The target is an ArsR family transcriptional regulator from a Thermoproteota archaeon.

Target sequence: MEEDKEAAEVFQALASEVRIRIVKSLKEGPKTWSELMFSLKVNPKILDESLKKLIKAGVVVKEKNKYRLTDLGDYILQIITPIAELAITVINSFLYGLTSTKKKEQSK

Starting minibinder: NIPLTLTNPPERRRFRRVARVMIRPLIKFLIKLYKFFDGMGPAGAPIVEQAQDIMEMLAADLEALDDDDDDFDYSELDEILRRRHAR

Modelled complex:
Amino acid sequence: MEEDKEAAEVFQALASEVRIRIVKSLKEGPKTWSELMFSLKVNPKILDESLKKLIKAGVVVKEKNKYRLTDLGDYILQIITPIAELAITVINSFLYGLTSTKKKEQSK
Amino acid sequence: NIPLTLTNPPERRRFRRVARVMIRPLIKFLIKLYKFFDGMGPAGAPIVEQAQDIMEMLAADLEALDDDDDDFDYSELDEILRRRHAR
Repeated sequence: MEEDKEAAEVFQALASEVRIRIVKSLKEGPKTWSELMFSLKVNPKILDESLKKLIKAGVVVKEKNKYRLTDLGDYILQIITPIAELAITVINSFLYGLTSTKKKEQSK
Repeated sequence: NIPLTLTNPPERRRFRRVARVMIRPLIKFLIKLYKFFDGMGPAGAPIVEQAQDIMEMLAADLEALDDDDDDFDYSELDEILRRRHAR
């Protein structure tokens, strides 16, 4: 039960396009607040709120004036990326391959 | 992959807890995907192979977590990967 709550916090922290972009930017290495603001071009208040949520979830940590991914944050990005790519591949197969050519071929 | 043995003890415990909860539904999803596209024969092979690649990564991560407290049934995952390597 406590484990489910902790995992839900991580899931919720990553359920935002802005927060995913922050995590991907930090994959390149630690960055200052200004570096993140420049690269993401988001409202400063939104950036602050996003970083707080990522820190609370244990995905990001602040060390001096720089933010970096924790081991958890880096791992989550590593597993989410290929899962999302696979899901897109499957969807495209149904939309373009299997449905378009079904008349000629049994299944593709 | 990040070597899990380099994580300090409090960070490692949190990592293990969260990773376990996130991996379970992914495994369930991948198994269902594998079964559907494996049943399609050669037309499904690219998706089957990609799903199995992710299954290999997750299985390696589970071994690195070294967590016998997990009550989740991994037997279907293990069978799929065993069959892959028997080919």

Every structure and outcome here comes from computational prediction, and no affinity has been measured.

Round 1 applies V18Y and Q50L to the starting design, and predicted binding moves downward. In the binder's first helix, Val18 sits against target Glu6, Ala7, Val10 and Leu72; in its second, Gln50 rests on target Leu86. The variant cannot be placed reliably, so its contacts are unknown. Tyrosine may be too large for the valine's site, though either substitution could be responsible. The starting design remains the current lead.

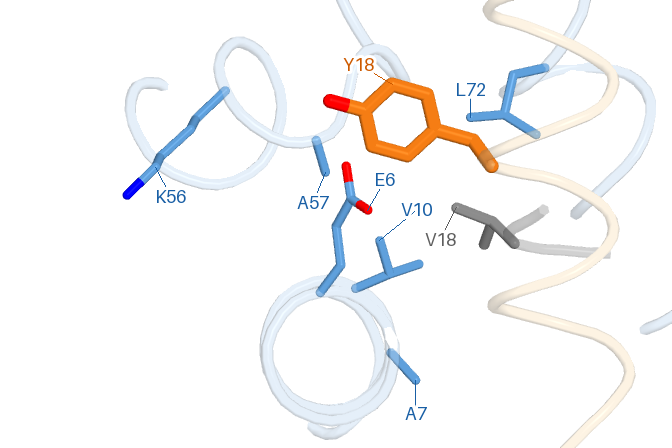
V18Y is shown with the old side chain gray, the new one orange, and target residues including Glu6, Ala7, Val10 and Leu72 blue. Dashes in these pictures mark polar contacts in a single prediction; the discussion ignores those that don't recur across predictions.

In round 2, with L26E, F36H and F37E, modelled binding is essentially unaffected. Glu26 lies against target Ile83 as leucine did, and neither side chain at binder position 36 makes a lasting contact. Glu37 gives up phenylalanine's packing with target Val90 and Phe94. New contacts elsewhere, including binder Met22 with target Val10, may compensate. The substitutions are not kept.

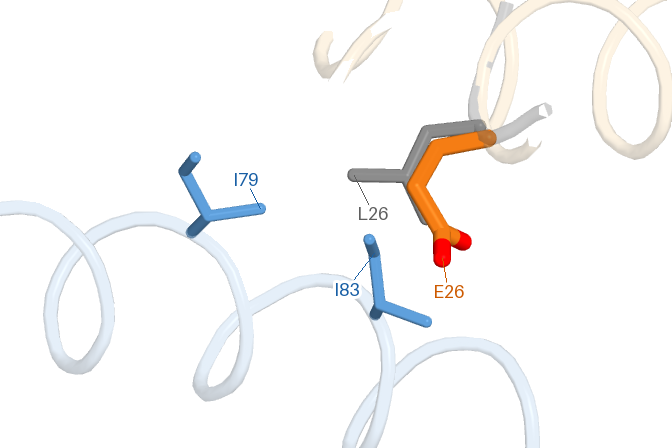
L26E is shown beside target Ile79 and Ile83.

Round 3 combines M40F, I47D and D61Y, probably making a far worse binder. In the current lead, Met40 touches target Leu98, Ile47 meets target Val90, and Asp61 hydrogen-bonds to target Tyr75. No dependable binding arrangement emerges for the variant, which is dropped. Placing a charge against a hydrophobic valine and removing the carboxylate beside the target's tyrosine are both plausible costs.

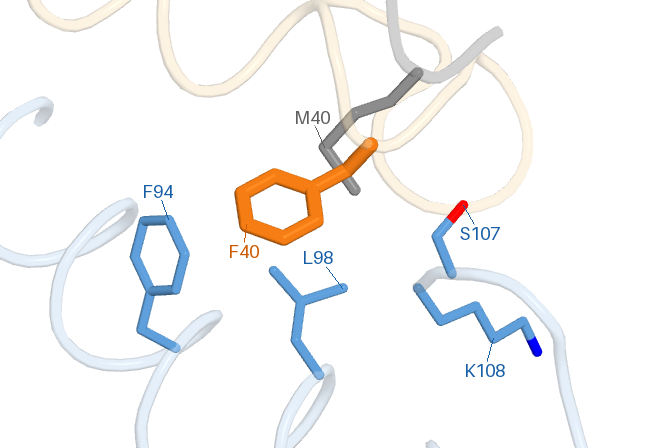
M40F, laid onto the earlier design's pose, appears with target residues including Phe94 and Leu98.

For A19G and L26E in round 4, the model expects binding to fall steeply. Binder Ala19 and Leu26 normally contact target Tyr75 and Ile83, respectively, but the variant's position is uncertain. Because L26E is tolerated in round 2, albeit with different partners, suspicion falls on glycine, which removes a packing methyl group and tends to loosen helices. The current lead stands.

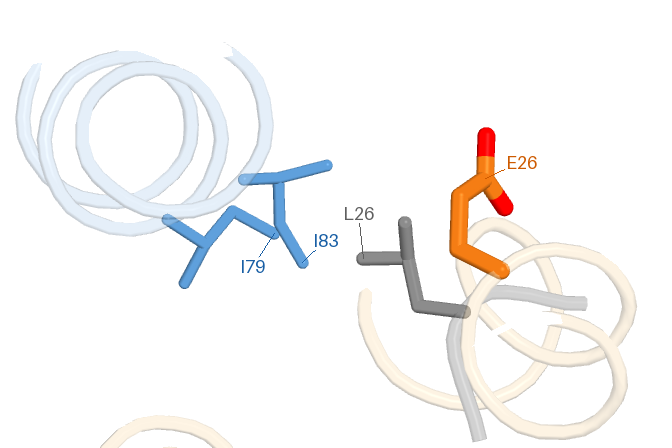
L26E is overlaid on the earlier design's pose near target Ile79 and Ile83.

The F15H and F37M variant of round 5 loses predicted affinity. His15 keeps the phenylalanine's target neighbours, Asp71, Leu72 and Tyr75, while Met37 lets go of target Val90 and Phe94. Round 2 loses that same packing without a net penalty, so histidine may be the poorer fit, although its contacts do not show why. Neither substitution is retained.

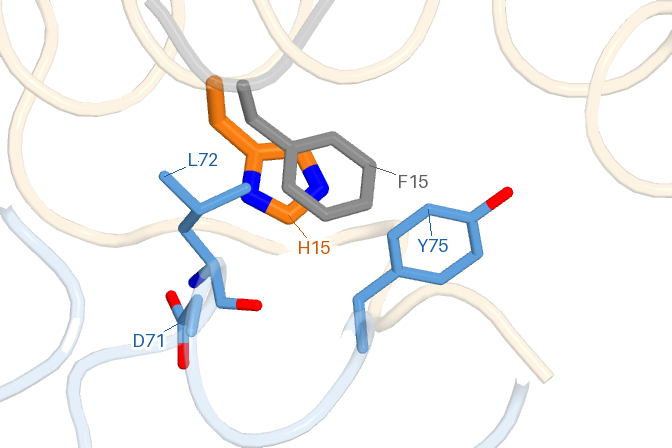
F15H is shown among target Asp71, Leu72 and Tyr75.

Round 6 brings I47L and A51P, and this variant is likely to bind far less avidly than the current lead. In the binder's second helix, Ile47 contacts target Val90 and Ala51 only grazes target Leu86. The variant yields no trustworthy complex and is set aside. Proline lacks the backbone hydrogen needed for helical bonding, so a distorted helix is a reasonable inference, though leucine may contribute.

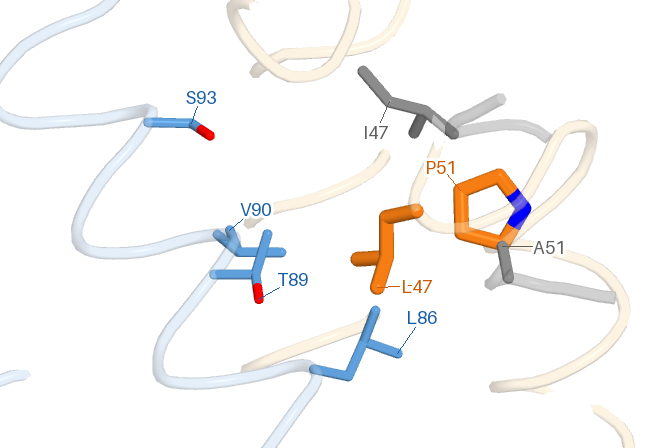
I47L and A51P appear with target Leu86, Thr89, Val90 and Ser93.

Round 7 introduces M57R, D66M and D71T, and the direction of predicted binding is upward. On the second helix, Met57's packing against target Ile79 gives way to a hydrogen bond from Arg57 to target Gln78. Arginine's long reach and hydrogen-bond donors suit that polar partner. Binder Ile23 also picks up target Tyr75. The binder's loop positions 66 and 71 have no stable target contact before or after, making Arg57 the likeliest contributor without proving it. All three substitutions enter the current lead.

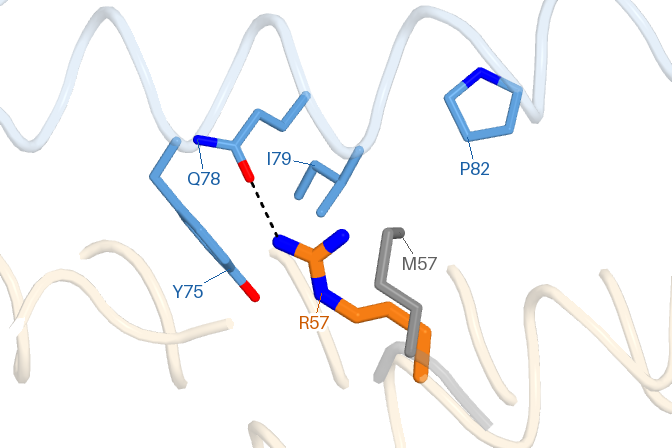
M57R is shown with target Tyr75, Gln78, Ile79 and Pro82.

With P25M and Q50R in round 8, computed binding improves. Pro25 has no steady partner, whereas Met25 reaches target Phe11. Arg50 stays against target Leu86 but loses the glutamine's hydrogen bond to target Thr89. Nearby, binder Leu26 gains target Ile79, and binder Phe29 and Leu30 settle onto target Ile83. Replacing proline may both regularize the first helix and supply a flexible hydrophobic partner for an aromatic ring. Both substitutions are carried forward.

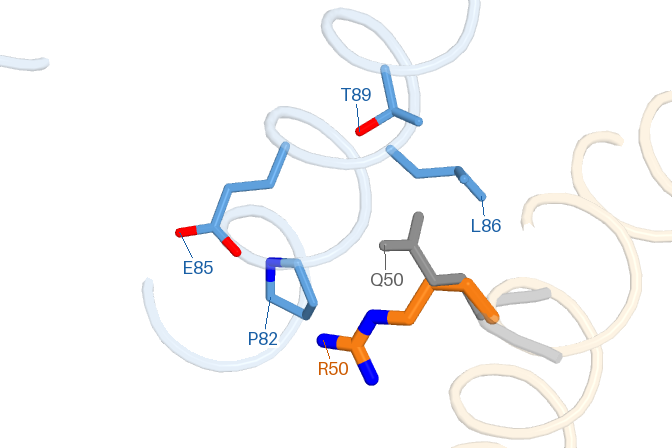
Q50R is shown near target Pro82, Glu85, Leu86 and Thr89.

Round 9 pairs L6A with M25P, and the result is probably a worse binder. In the binder's opening loop, Ala6 only brushes target Asp71, where leucine packed. Restoring Pro25 removes the contact with target Phe11, and binder Leu30 parts from target Ile83. This supports a role for Met25, although the loop substitution confounds the comparison. The current lead is unchanged.

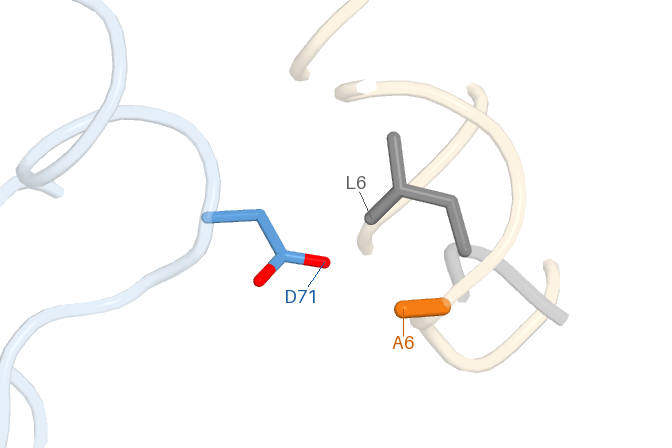
L6A appears next to target Asp71.

For round 10's N1V, P3I and F36Y, binding is expected to fall. Val1 loses the backbone hydrogen bond that Asn1 makes to target Gln78, and Ile3 loses proline's contact with target Asp71. Binder Phe36 by now leans on target Phe94, which the more polar Tyr36 scarcely reaches. Binder Phe37 loses that ring as well. With losses at both ends of the interface, no single cause stands out, and the variant is discarded.

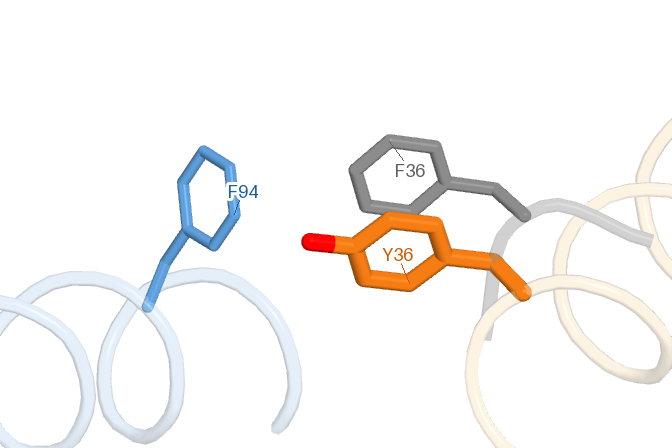
F36Y is shown alongside target Phe94.

The T5K, V21R and L26I variant of round 11 loses affinity in the prediction. Lys5 drops threonine's faint contact with target Asp71. Arg21 forms a salt bridge with target Glu3 but abandons valine's packing against target Ala7. Ile26 retains target Phe11 and Ile83 while losing Ile79, and binder Phe29 and Leu30 slip off target Ile83. The new charge pair apparently cannot repay the lost hydrophobic packing, and none of these substitutions is kept.

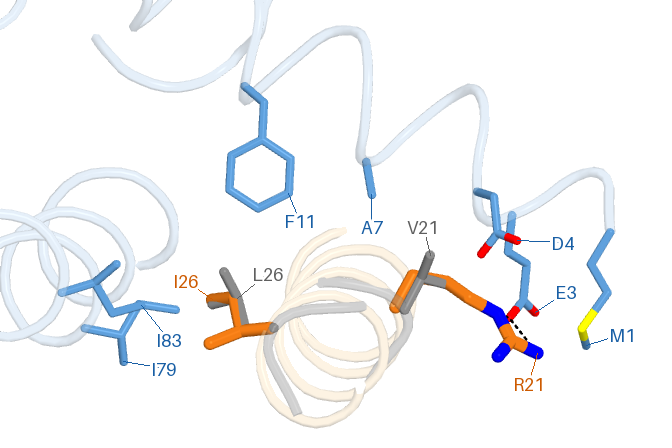
L26I and V21R appear with target residues including Glu3, Ala7, Phe11, Ile79 and Ile83.

Round 12 tests N1Q, V18Y and F29Y, a variant likely to bind much less avidly than the current lead. Gln1 loses the backbone hydrogen bond to target Gln78, and Tyr29 leaves target Ile83. Tyr18 hydrogen-bonds to target Glu9 and touches Val10 and Leu72, but surrenders valine's contacts with target Glu6 and Ala7. The salt bridge from binder Arg14 to target Glu6 also breaks. As in round 1, crowding at position 18 is plausible but not isolated. The current lead stays.

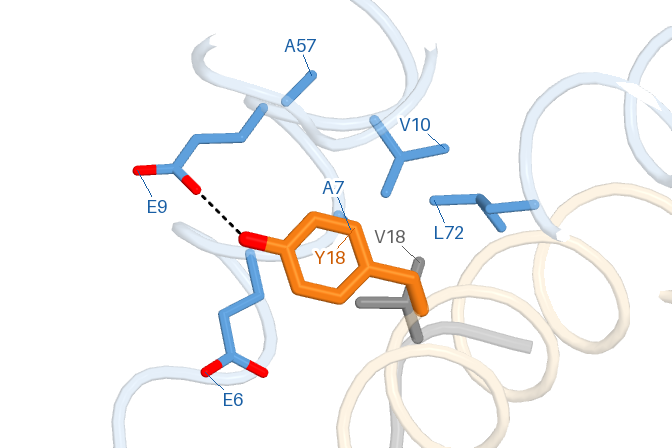
V18Y is shown among target Glu6, Ala7, Glu9, Val10, Ala57 and Leu72.

Round 13 makes R14Y, L30V and F37L, with no clear movement in predicted binding. Tyr14 exchanges arginine's salt bridge to target Glu6 and hydrogen bond to the target's Ala57 backbone for packing against Glu6 and Leu72. The smaller Val30 still meets target Ile83, and Leu37 keeps target Val90 while losing Phe94. Added packing, including binder Phe29 and Leu33 against target Ala87, may balance the losses. The variant is not adopted.

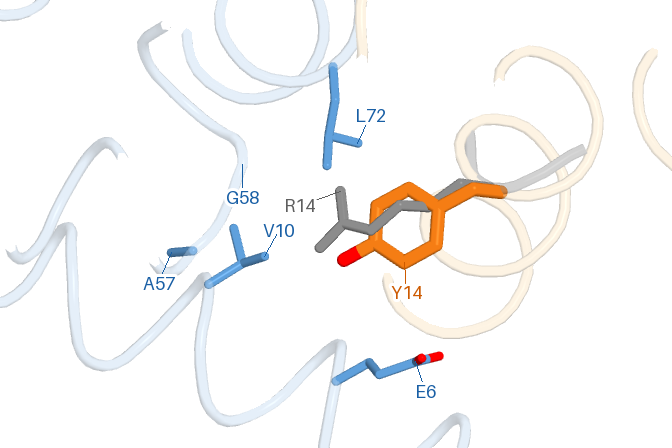
R14Y appears with target Glu6, Val10, Ala57, Gly58 and Leu72.

With L6S, F15N and F37G in round 14, modelled binding improves. Ser6 replaces leucine's packing against target Asp71 with a backbone hydrogen bond. Asn15 keeps target Leu72 but releases Asp71 and Tyr75, both of which binder Leu4 now contacts. Removing the bulky ring may let the binder's opening loop settle there. Gly37 gives up target Val90 and Phe94, again suggesting that this packing is dispensable. The three substitutions join the current lead together, their separate effects unresolved.

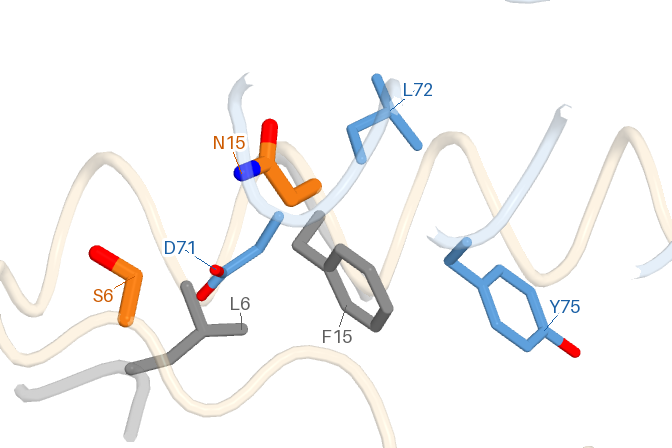
F15N and L6S are shown with target Asp71, Leu72 and Tyr75.

Round 15 combines V18G, I23W and L58M, probably giving a much worse binder. Gly18 loses all of valine's contacts, with target Glu6, Ala7 and Leu72. Trp23 and Met58 keep their predecessors' respective target partners, Tyr75 and Ile79, but the binder shifts and its Arg14 no longer pairs with target Glu6. An emptied site at position 18 or extra bulk at 23 could drive that movement. The substitutions are dropped.

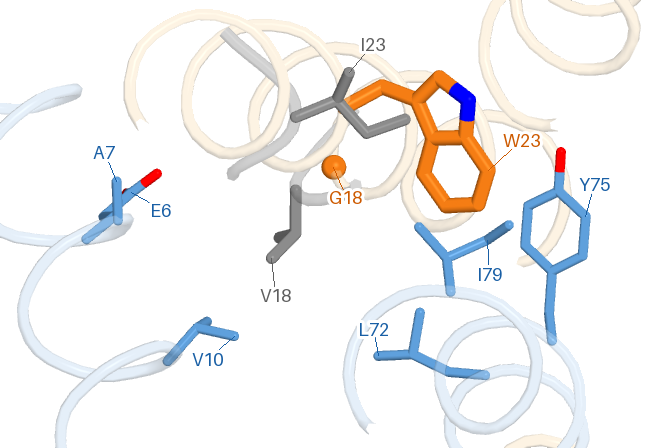
V18G and I23W appear with target Glu6, Ala7, Val10, Leu72, Tyr75 and Ile79.

For N15I, I23W and I54M in round 16, the model expects a steep fall in binding. In the current lead, Asn15 touches target Leu72, Ile23 meets target Tyr75, and Ile54 lies against target Pro82 and Ile83. The variant has no reliable placement, so new contacts cannot explain the result. Tryptophan at position 23 is shared with round 15, making its size a suspect without clearing the other substitutions. The current lead is retained.

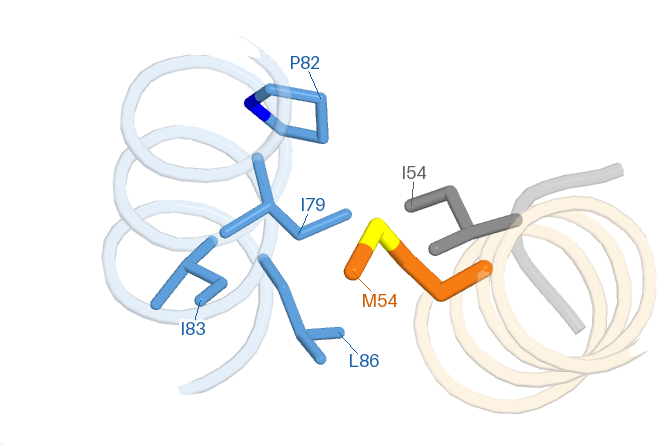
I54M is shown near target Ile79, Pro82, Ile83 and Leu86.

Round 17's S6Q, I23V and L30F variant is likely to bind far less avidly than the current lead. Gln6 loses the backbone hydrogen bond to target Asp71. Val23 still touches target Tyr75, but binder Pro3, Leu4 and Ala19 all lose that ring. Phe30 adds target Leu86 to leucine's contact with Ile83, which apparently cannot offset the loosening around the opening loop. These substitutions are not kept.

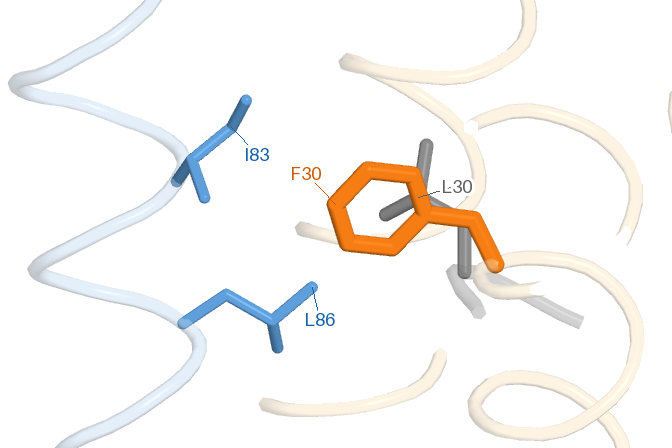
L30F is shown beside target Ile83 and Leu86.

The best design overall comes from round 14 and is predicted to bind far better than the start, with a confidently modelled interface. It carries L6S, F15N, P25M, F37G, Q50R, M57R, D66M and D71T.

Final sequence: NIPLTSTNPPERRRNRRVARVMIRMLIKFLIKLYKFGDGMGPAGAPIVERAQDIMERLAADLEALMDDDDTFDYSELDEILRRRHAR

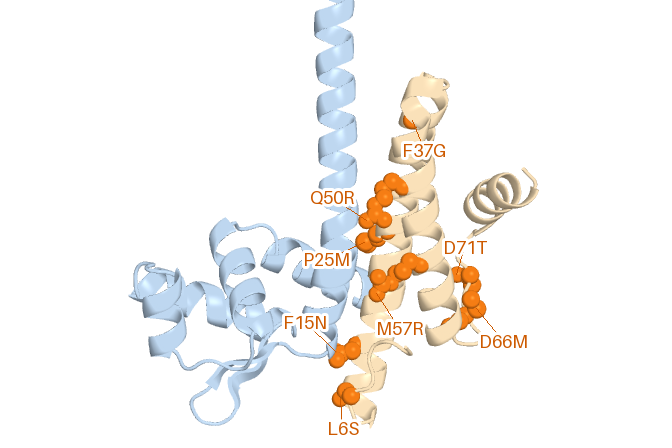
The whole final complex shows the target in pale blue, the binder in pale orange, and side chains that differ from the start as orange spheres.

Against this target, the predictions favor a continuous hydrophobic face along the binder's first helix. Compact Val18 and Val21 fit beside target Ala7, flexible Met22 and Met25 meet target Phe11, and Leu26, Phe29 and Leu30 gather around target Ile83. Binder Leu33, Phe36, Ile47 and Ile54 extend that nonpolar cover along the target from Pro82 to Phe94, while binder position 37 needs no large side chain. Target Tyr75 appears best served by binder Ala19 and Ile23, with Pro3 and Leu4 close by and a modest side chain such as asparagine at position 15.

Around this core, the favored design pairs Arg14 and Arg17 with target Glu6, although a variant carrying Tyr14 fares about as well as its parent. Hydrogen bonds link binder Ser6, Arg57 and Asp61 to target Asp71, Gln78 and Tyr75, respectively. Because the substitutions come in groups, each preference remains an inference. With that caution, the predictions argue against tyrosine or glycine at binder position 18, glycine at 19, resizing Ile23, a charge at 47, proline at 25 or 51, and trading established hydrophobic packing for a salt bridge at 21.